Scientist: The surface this antibody Fv covers is a patch of strands and loop, part charged and part hydrophobic, on a plasmid-derived single-stranded DNA-binding protein from Dyadobacter.

The target is: MQNLTIIGNLGDDAKQVDLKDWKPFLAFSVACTRKNKAGESLTQWYNCRTSNLALLEHLTKGKKLHISGRPDFSTFTDKDGEAKVSVNISVDRIDLI

The starting binder is: VH: EVQLVQSGAEVKKPGESLKISCKGSGYTFTDYEMHWVRQAPGQRLEWMGSIDTKKGTTAYNQKFKDRFVFSLDTSVSTAYLQISSLKAEDTAVYYCARSERSSLAYWGQGTTVTVSS VL: DIQMTQSPSSVSASVGDRVTITCSASQGLWDLLNWYQQKPGKAPKLLIYHVKYLHSGVPSRFSGSGSGTDFTLTISSLQPEDFATYYCQYYWLSRATFGGGTKLEIK

The two are predicted to dock like this:
């Protein structure tokens, strides 16, 4: 239905999340950095989860990843009153680069 | 039984430093993150940050990235919070708390810090 | 960091009342929302983890619900020992954020 593909770097080591009565998953954040017209660096963060627990010891801080999965978008207002977007990805595929 | 025991109350003057300890027992210390939480008198709980007890990797709330340092001595199953250049607004109770399943299930008794001139 | 907004900031209620406390997250990050109870001079205690699961030893009169950014703690029949301050907290990737708290007082 919807698919988002990104290439970015892990912000920190992935963590296993264990839930009562549910299958566990790995949680991690991915940073994608680009430059705007003024040459300033802009970073978009993506909040990811995968059911593939075997990746835990491979998903370490700074690793470069190619990710595709199903996005979920939400909006919020930051402390300065600016509207921001939060992006969650239920990962279908991860490739370490 | 999981227990977190913190060091005793501190009375300090502005500009001084202090180091609060949090000793964990009843579990494998390096298997769980340690979090630090502050509560000023009559105020809400404020998350200060966390430390990975195996790797020593820290995550700080932006508000506490200056003057506040988390550290460990895994040989004695102890986490530390060091506060330098104390200010009157640092007067608070400081809690350590251990993570479990993305929640803070176990808490220390709190360390009361009073900073006054 | 994620912002958490609790309401109301205080509630006056009588023993036996049904009490509802709400919490709104600034972002919809998976259902990793927890609830804590704190009595004066004491450390917080975990009540509910991951929206709806009771922590060990928590009475069944406590329940949690919600999804996305909006969450609710309910006490079905208030007891004398339930007068305390309640905090929601969102937990993600070794980071946590507490709501502002709701003080539950005797009417």
């Amino acid at each position: 239905m919807q698919n988002l593909t990104i290439i970015g770097n892990l912000g920190d080591d992935a963590k296993q999340v264990d839930l009562k009565d549910w299958k566990p998953f790995l949680a991690f954040s991915v940073a994608c950095t680009r430059k705007n017209k003024a040459g300033e660096s802009l970073t978009q963060w993506y909040n990811c989860r995968t059911s593939n627990l075997a990746l835990l010891e491979h998903l370490t801080k700074g690793k470069k990843l190619h990710i595709s999965g199903r996005p979920d978008f939400s909006t919020f207002t930051d402390k300065d009153g600016e509207a921001k977007v939060s992006v969650n990805i239920s990962v279908d595929r991860i490739d370490l680069i | 039984e999981v227990q977190l025991v913190q060091s005793g109350a501190e009375v300090k003057k502005p500009g001084e430093s202090l180091k609060i300890s949090c000793k964990g027992s009843g579990y494998t210390f390096t298997d769980y993150e340690m979090h630090w939480v502050r509560q000023a008198p009559g105020q809400r709980l404020e998350w200060m940050g966390s430390i990975d007890t195996k790797k020593g990797t820290t995550a700080y709330n932006q508000k506490f990235k200056d003057r506040f340092v988390f550290s460990l001595d895994t040989s004695v199953s102890t986490a530390y919070l060091q506060i330098s250049s104390l200010k009157a607004e640092d007067t608070a109770v400081y809690y350590c708390a251990r993570s479990e399943r993305s929640s803070l299930a176990y808490w220390g008794q709190g360390t009361t810090v009073t900073v006054s001139s | 960091d994620i912002q958490m907004t609790q309401s109301p900031s205080s509630v006056s209620a009588s023993v036996g009342d049904r009490v509802t406390i709400t919490c709104s997250a600034s972002q919809g990050l998976w259902d990793l929302l927890n609830w804590y109870q704190q009595k004066p001079g004491k450390a917080p205690k975990l009540l509910i983890y991951h929206v709806k699961y009771l922590h060990s030893g928590v009475p069944s009169r406590f329940s949690g619900s919600g999804s996305g950014t909006d969450f609710t703690l309910t006490i079905s029949s208030l007891q004398p020992e339930d007068f305390a301050t309640y905090y929601c907290q969102y937990y993600w990737l070794s980071r946590a954020t507490f709501g502002g708290g709701t003080k539950l007082e005797i009417k």

Colleague: The structures, and every verdict on whether binding rises, falls or holds, are computed rather than measured. Numbering is sequential along each chain. Binder residues are marked heavy or light, and the parent is the best design so far.

Scientist: Would you expect light G28Q to loosen the hold on the target?

Colleague: Yes, it is predicted to loosen. Light Gly28 in CDR-L1 makes backbone hydrogen bonds to target Ser74 and Asn88, whereas the variant has no reliable pose. A side chain may crowd that close approach.

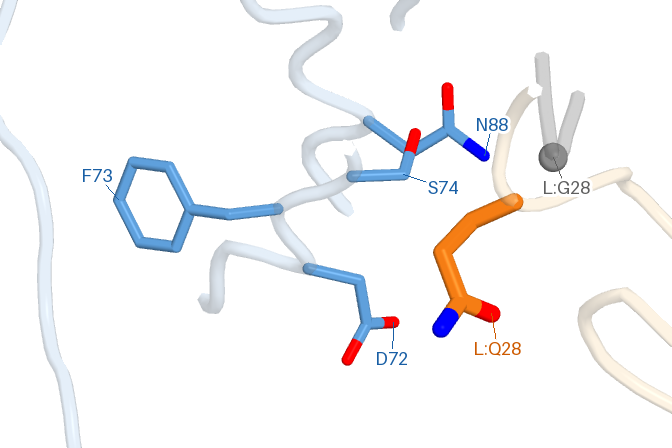
Light G28Q beside target Ser74 and Asn88, with the old side chain gray, the new one orange and the target blue. These views use one predicted model apiece and draw its polar contacts as dashes; only those that persist from model to model count as bonds in the text.

Scientist: Is heavy S102D with light Y53N worth synthesizing for tighter binding?

Colleague: No, it is predicted to bind worse. Heavy Ser102 only grazes target Val17, but light Tyr53 in CDR-L2 rests against target Lys20 and hydrogen-bonds to Trp22. The variant's placement is uncertain, perhaps for want of that ring.

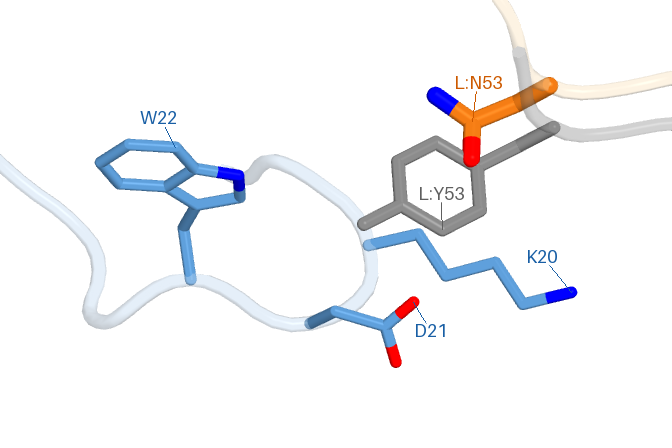
Light Y53N near target Lys20, Asp21 and Trp22.

Scientist: Say what heavy D52Y with light H50F does to the interaction.

Colleague: It loosens in the model. Heavy Asp52 in CDR-H2 forms a salt bridge with target Lys15, and light His50 lies against target Leu19. No dependable pose remains. Tyrosine cannot replace the charge, though either change could be responsible.

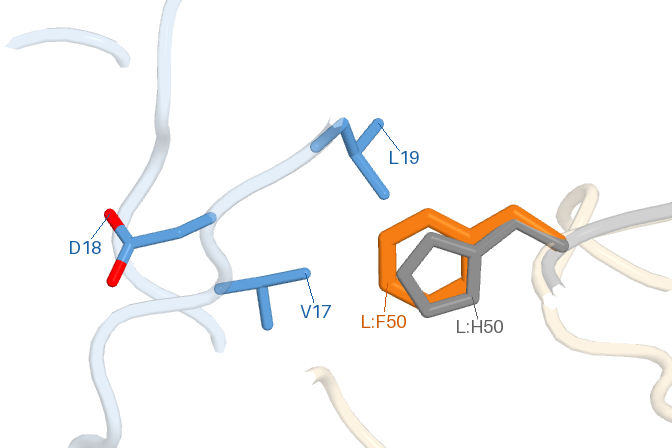
Light H50F laid onto the parent's pose, near target Val17, Asp18 and Leu19.

Scientist: Can light W30H out-bind the parent?

Colleague: No, it is predicted to fall short. Light Trp30 covers target Arg49, Asn88 and Ile89. Histidine leaves the pose unresolved, possibly because its small, polar ring covers too little.

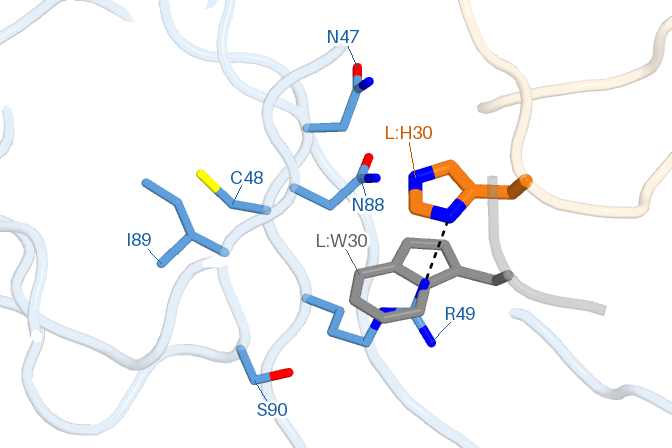
Light W30H near target Arg49, Asn88 and Ile89.

Scientist: Would you expect heavy R101I/S102T to weaken the hold?

Colleague: Yes, the modelled hold weakens. In CDR-H3, heavy Arg101 lies against target Asp18 and heavy Ser102 brushes target Val17. The variant has no clear placement, and losing a positive charge near aspartate may contribute.

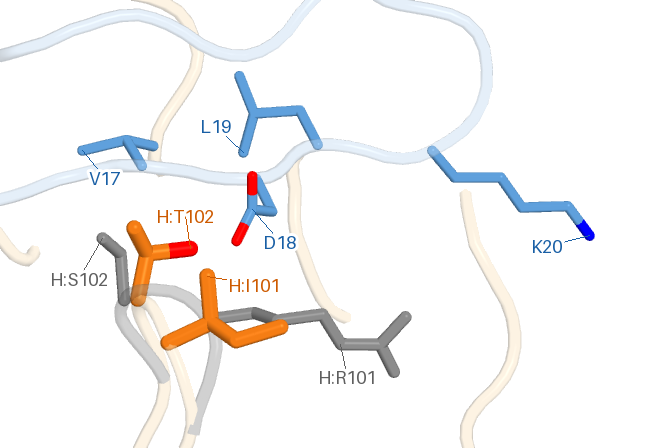
Heavy R101I/S102T beside target Val17 through Lys20.

Scientist: Is light D31P worth making?

Colleague: Yes, predicted binding is far tighter, and it becomes the parent. Light Asp31 has no stable contact, while proline nestles against target Leu19. The pose shifts: light Trp30 gains target Trp22 and Phe25, and light Leu32 gains target Leu19. Heavy Arg101 loosens from target Asp18, light Gly28 loses target Asn88, and light Leu29 leaves target Asn47. A rigid, uncharged ring plausibly settles CDR-L1 onto this hydrophobic patch.

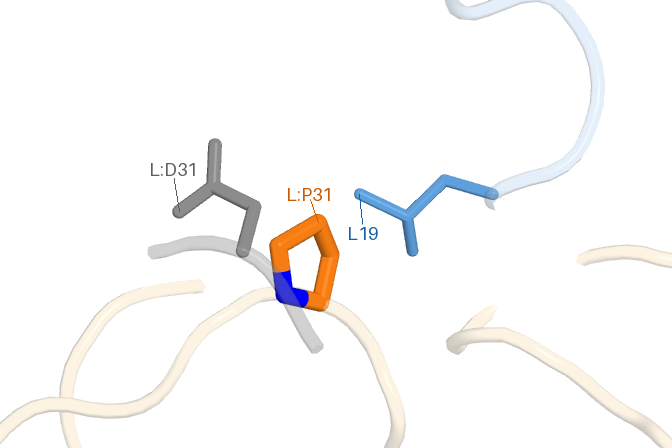
Light D31P beside target Leu19.

Scientist: What does heavy R101H with light L93R do?

Colleague: It greatly loosens the computed interaction. Heavy Arg101 now only skims target Asp18, while light Leu93 in CDR-L3 leans on target Lys15. The variant finds no convincing pose, and arginine beside that lysine could be repelled.

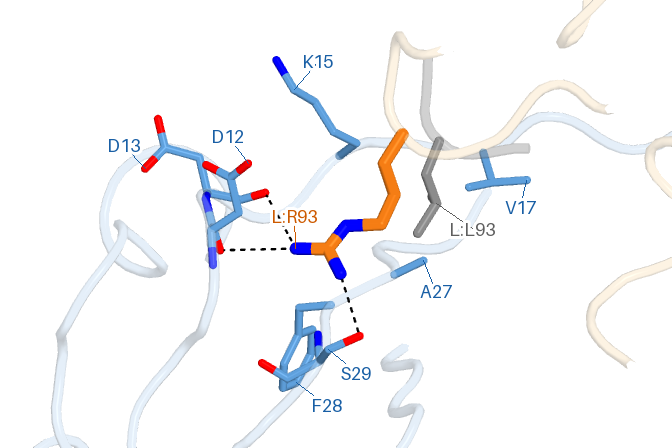
Light L93R near target Lys15, Val17 and Ala27.

Scientist: Can light W30Y beat the parent?

Colleague: Yes, by prediction, and it is carried forward. Light Trp30 touches target Leu19, Trp22, Phe25 and Arg49. Tyrosine gives up Leu19, keeps the aromatic neighbors and hydrogen-bonds to Arg49, while light Pro31 gains target Trp22. A ring with a polar tip seems to suit this mixed surface.

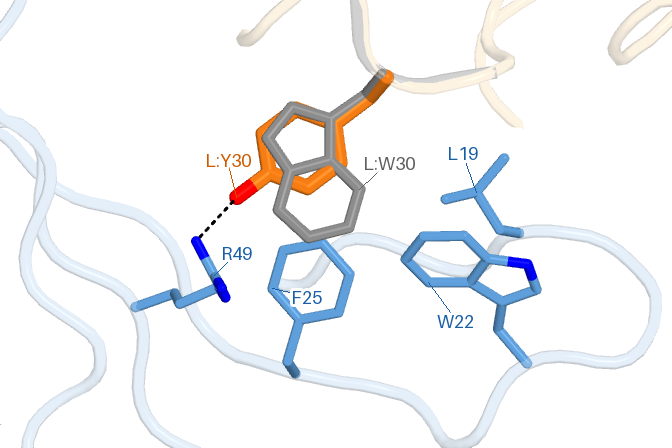
Light W30Y among target Leu19, Trp22, Phe25 and Arg49.

Scientist: Would you expect light Y30F/Y49R to loosen the hold?

Colleague: Yes, the predicted loss is large, with no trustworthy pose. Phenylalanine lacks the hydroxyl that light Tyr30 can offer target Arg49. Arginine also puts a positive charge where light Tyr49, a framework residue, meets target Lys20. Either could hurt.

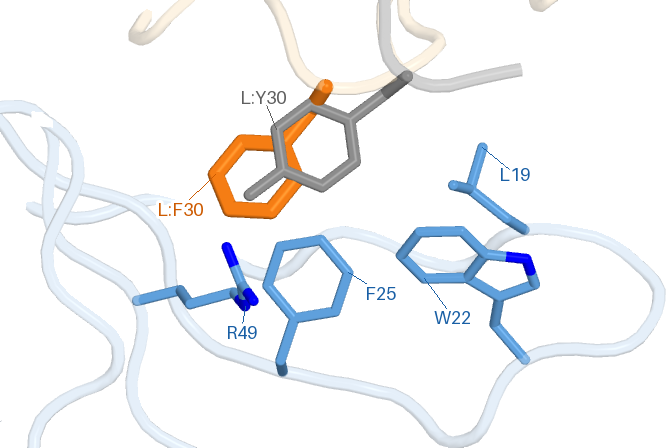
Light Y30F near target Trp22, Phe25 and Arg49.

Scientist: Is light Y53F worth synthesizing?

Colleague: Probably not; computed binding is about unchanged, so the parent stays. Light Tyr53 now lies on target Lys20 and hydrogen-bonds to Asp21. Phenylalanine keeps the packing without the bond, and light Tyr49 loses target Lys20. The ring apparently matters more than its hydroxyl.

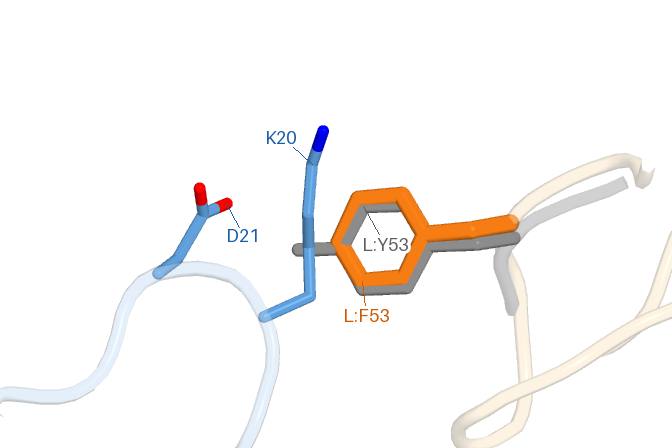
Light Y53F beside target Lys20 and Asp21.

Scientist: Say what heavy E33D does.

Colleague: Nothing notable; the predicted interaction holds and the parent stays. Both acids at this CDR-H1 position only graze target Lys15, so shortening the side chain probably matters little.

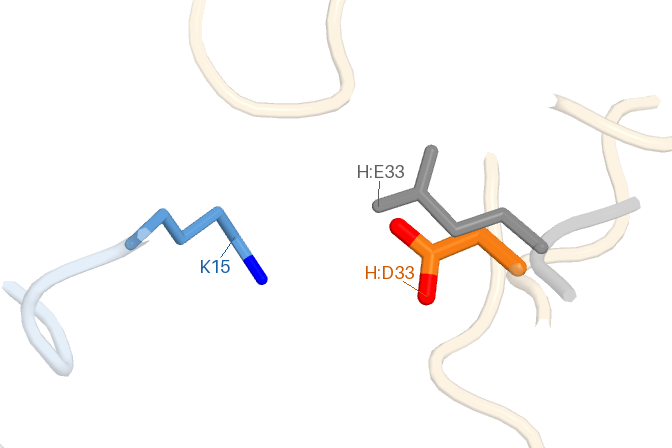
Heavy E33D near target Lys15.

Scientist: Can heavy K55H with light Y30Q/Y49E/S94N out-bind the parent?

Colleague: No, it falls far short in the model. In the parent, heavy Lys55 forms a salt bridge with target Asp13, light Ser94 hydrogen-bonds to target Lys15, and the rings of light Tyr30 and Tyr49 lie on the target. All are replaced and the pose becomes uncertain, so no single change can be blamed.

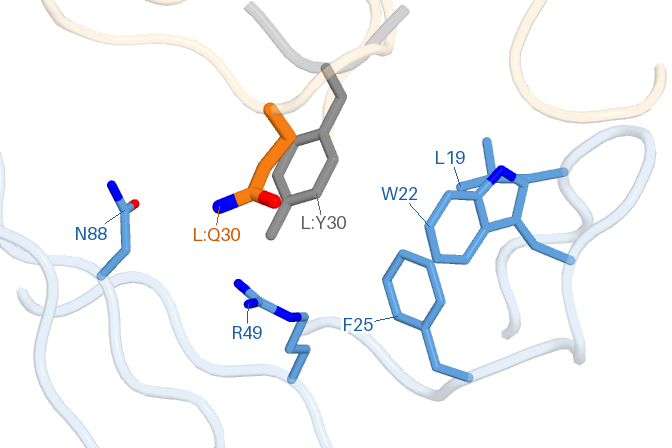
Light Y30Q near target Trp22, Phe25 and Arg49.

Scientist: Would you expect light H50V/Y53K/W92A/S94M to loosen the hold?

Colleague: Yes, it is predicted to loosen sharply, without a settled pose. Light Trp92 spans target Val17, Phe25 and Ala27, which alanine is too small to do. Valine and methionine cannot reproduce side-chain hydrogen bonds from light His50 to the target's Lys20 backbone, or from light Ser94 to target Lys15. Lysine at light 53 may also repel target Lys20.

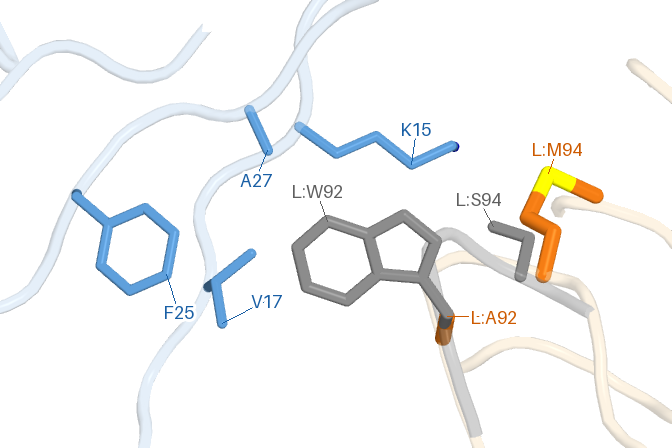
Light W92A/S94M laid onto the parent's pose, near target Lys15, Val17, Phe25 and Ala27.

Scientist: Is light G28K/L29I worth making?

Colleague: Likely so; predicted binding improves, and it is the new parent. Neither position has a lasting target contact before or after, so contacts don't explain the gain. The earlier pose shift may be why light 28 now accepts a side chain.

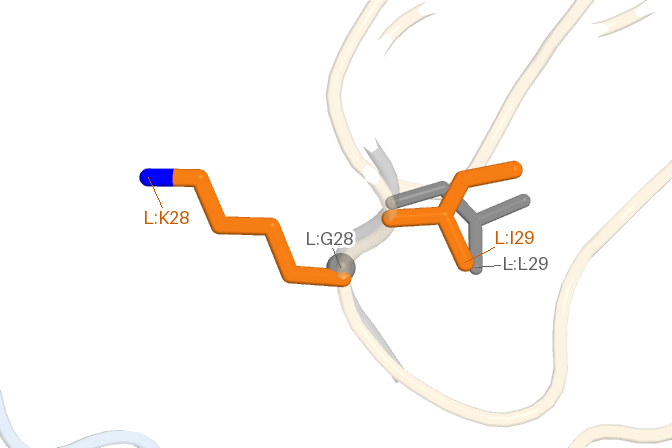
Light G28K/L29I, with no target residue close enough to draw.

Scientist: What does light Q27K/L32Y/Y49I/L93N do?

Colleague: It loosens the modelled interaction greatly. Light Gln27 rests on target Phe76, light Leu32 on target Leu19, light Tyr49 on target Lys20, and light Leu93 on target Lys15 and Ala27. Altering their size or polarity together leaves no credible pose, and the effects can't be separated.

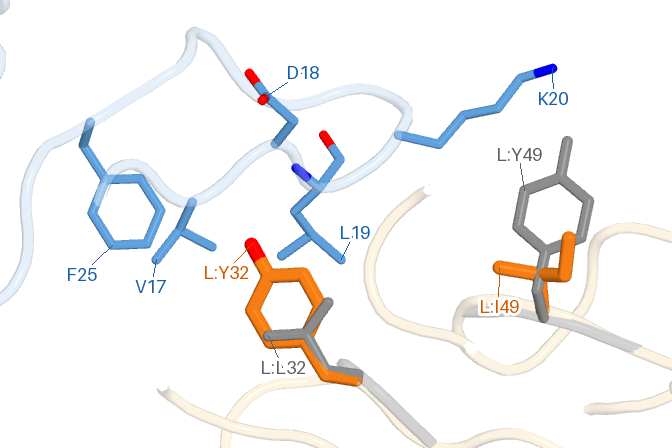
Light L32Y/Y49I laid onto the parent's pose, near target Leu19, Lys20 and Phe25.

Scientist: Can light L32T alone outdo the parent?

Colleague: No, the prediction is roughly a tie, so the parent stays. Threonine touches target Leu19 as leucine does, suggesting a smaller side chain suffices.

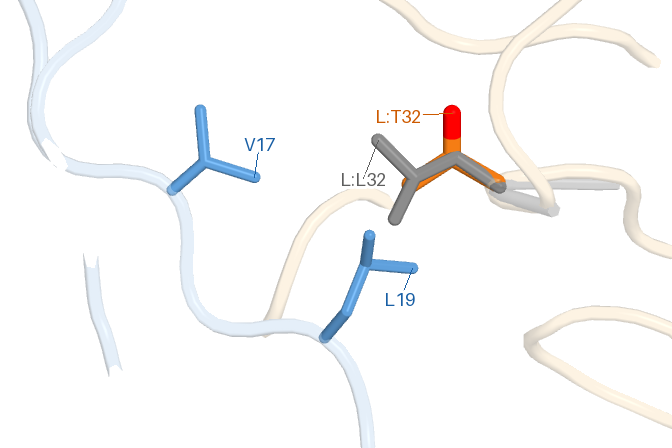
Light L32T near target Val17 and Leu19.

Scientist: Would you expect light P31K/W92F to weaken the hold?

Colleague: Yes, the computed hold is far weaker. Light Pro31 sits against target Leu19 and Trp22, whereas lysine only brushes Leu19. Phenylalanine at light 92 keeps target Val17 and Ala27 but misses Phe25, and light Tyr30 loses target Trp22. The hydrophobic cluster appears to come partly undone.

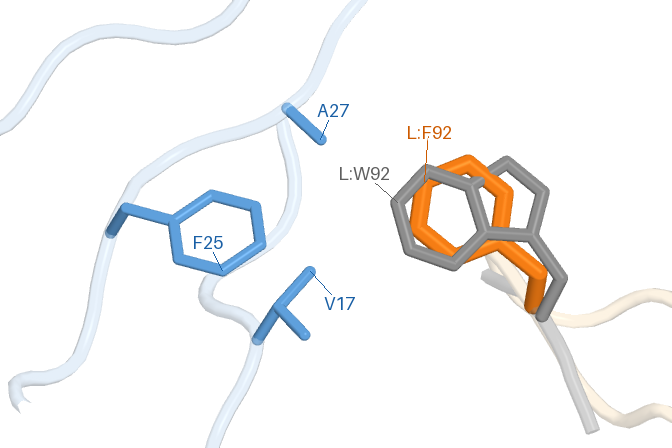
Light W92F near target Val17, Phe25 and Ala27.

Scientist: Is heavy E33D/E100Y/S103T with light L32T worth synthesizing?

Colleague: Yes, it is predicted to bind better and is kept. Heavy 100 and 103 have no persistent target contact either way, heavy Asp33 comes to graze target Lys15, and light Thr32 stays on target Leu19. Heavy Asp52 regains its salt bridge with target Lys15, which may help. Heavy E33D and light L32T each tied alone, so the CDR-H3 changes or the combination may be responsible.

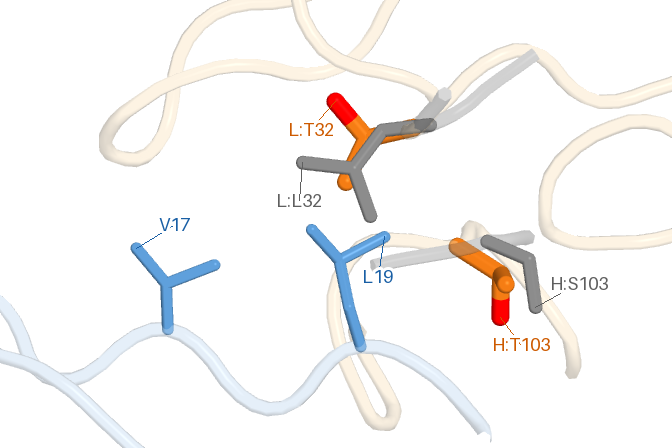
Light L32T and heavy S103T near target Val17 and Leu19.

Scientist: Which design is best overall?

Colleague: That last variant, predicted to bind far better than the start, with a confidently modelled interface. It carries heavy E33D/E100Y/S103T and light G28K/L29I/W30Y/D31P/L32T.

Its sequence is: VH: EVQLVQSGAEVKKPGESLKISCKGSGYTFTDYDMHWVRQAPGQRLEWMGSIDTKKGTTAYNQKFKDRFVFSLDTSVSTAYLQISSLKAEDTAVYYCARSYRSTLAYWGQGTTVTVSS VL: DIQMTQSPSSVSASVGDRVTITCSASQKIYPTLNWYQQKPGKAPKLLIYHVKYLHSGVPSRFSGSGSGTDFTLTISSLQPEDFATYYCQYYWLSRATFGGGTKLEIK

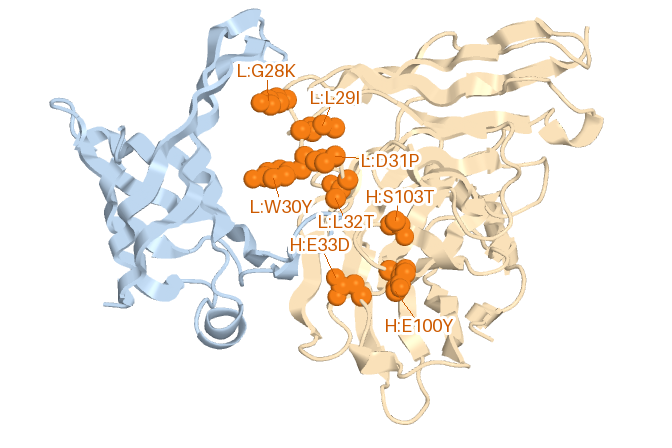
The final complex, with the target pale blue, the binder pale orange and side chains that differ from the start as orange spheres.

Scientist: What does this target want from a binder?

Colleague: The predictions favor rings over the target's Val17, Leu19, Trp22, Phe25 and Ala27: proline at light 31, tryptophan at light 92, and tyrosine at light 30, which also hydrogen-bonds to target Arg49. Light 32 can be leucine or threonine. Along target Lys20, they favor light His50 and an aromatic ring at light 53.

At the charged edge, the favored design pairs heavy Asp52 with target Lys15 and heavy Lys55 with target Asp13, while light Leu93 and Ser94 add packing and a hydrogen bond at target Lys15. The predictions argue against stripping away the rings, breaking the salt bridges or placing positive charges beside the target's lysines, though those warnings come mostly from combined changes.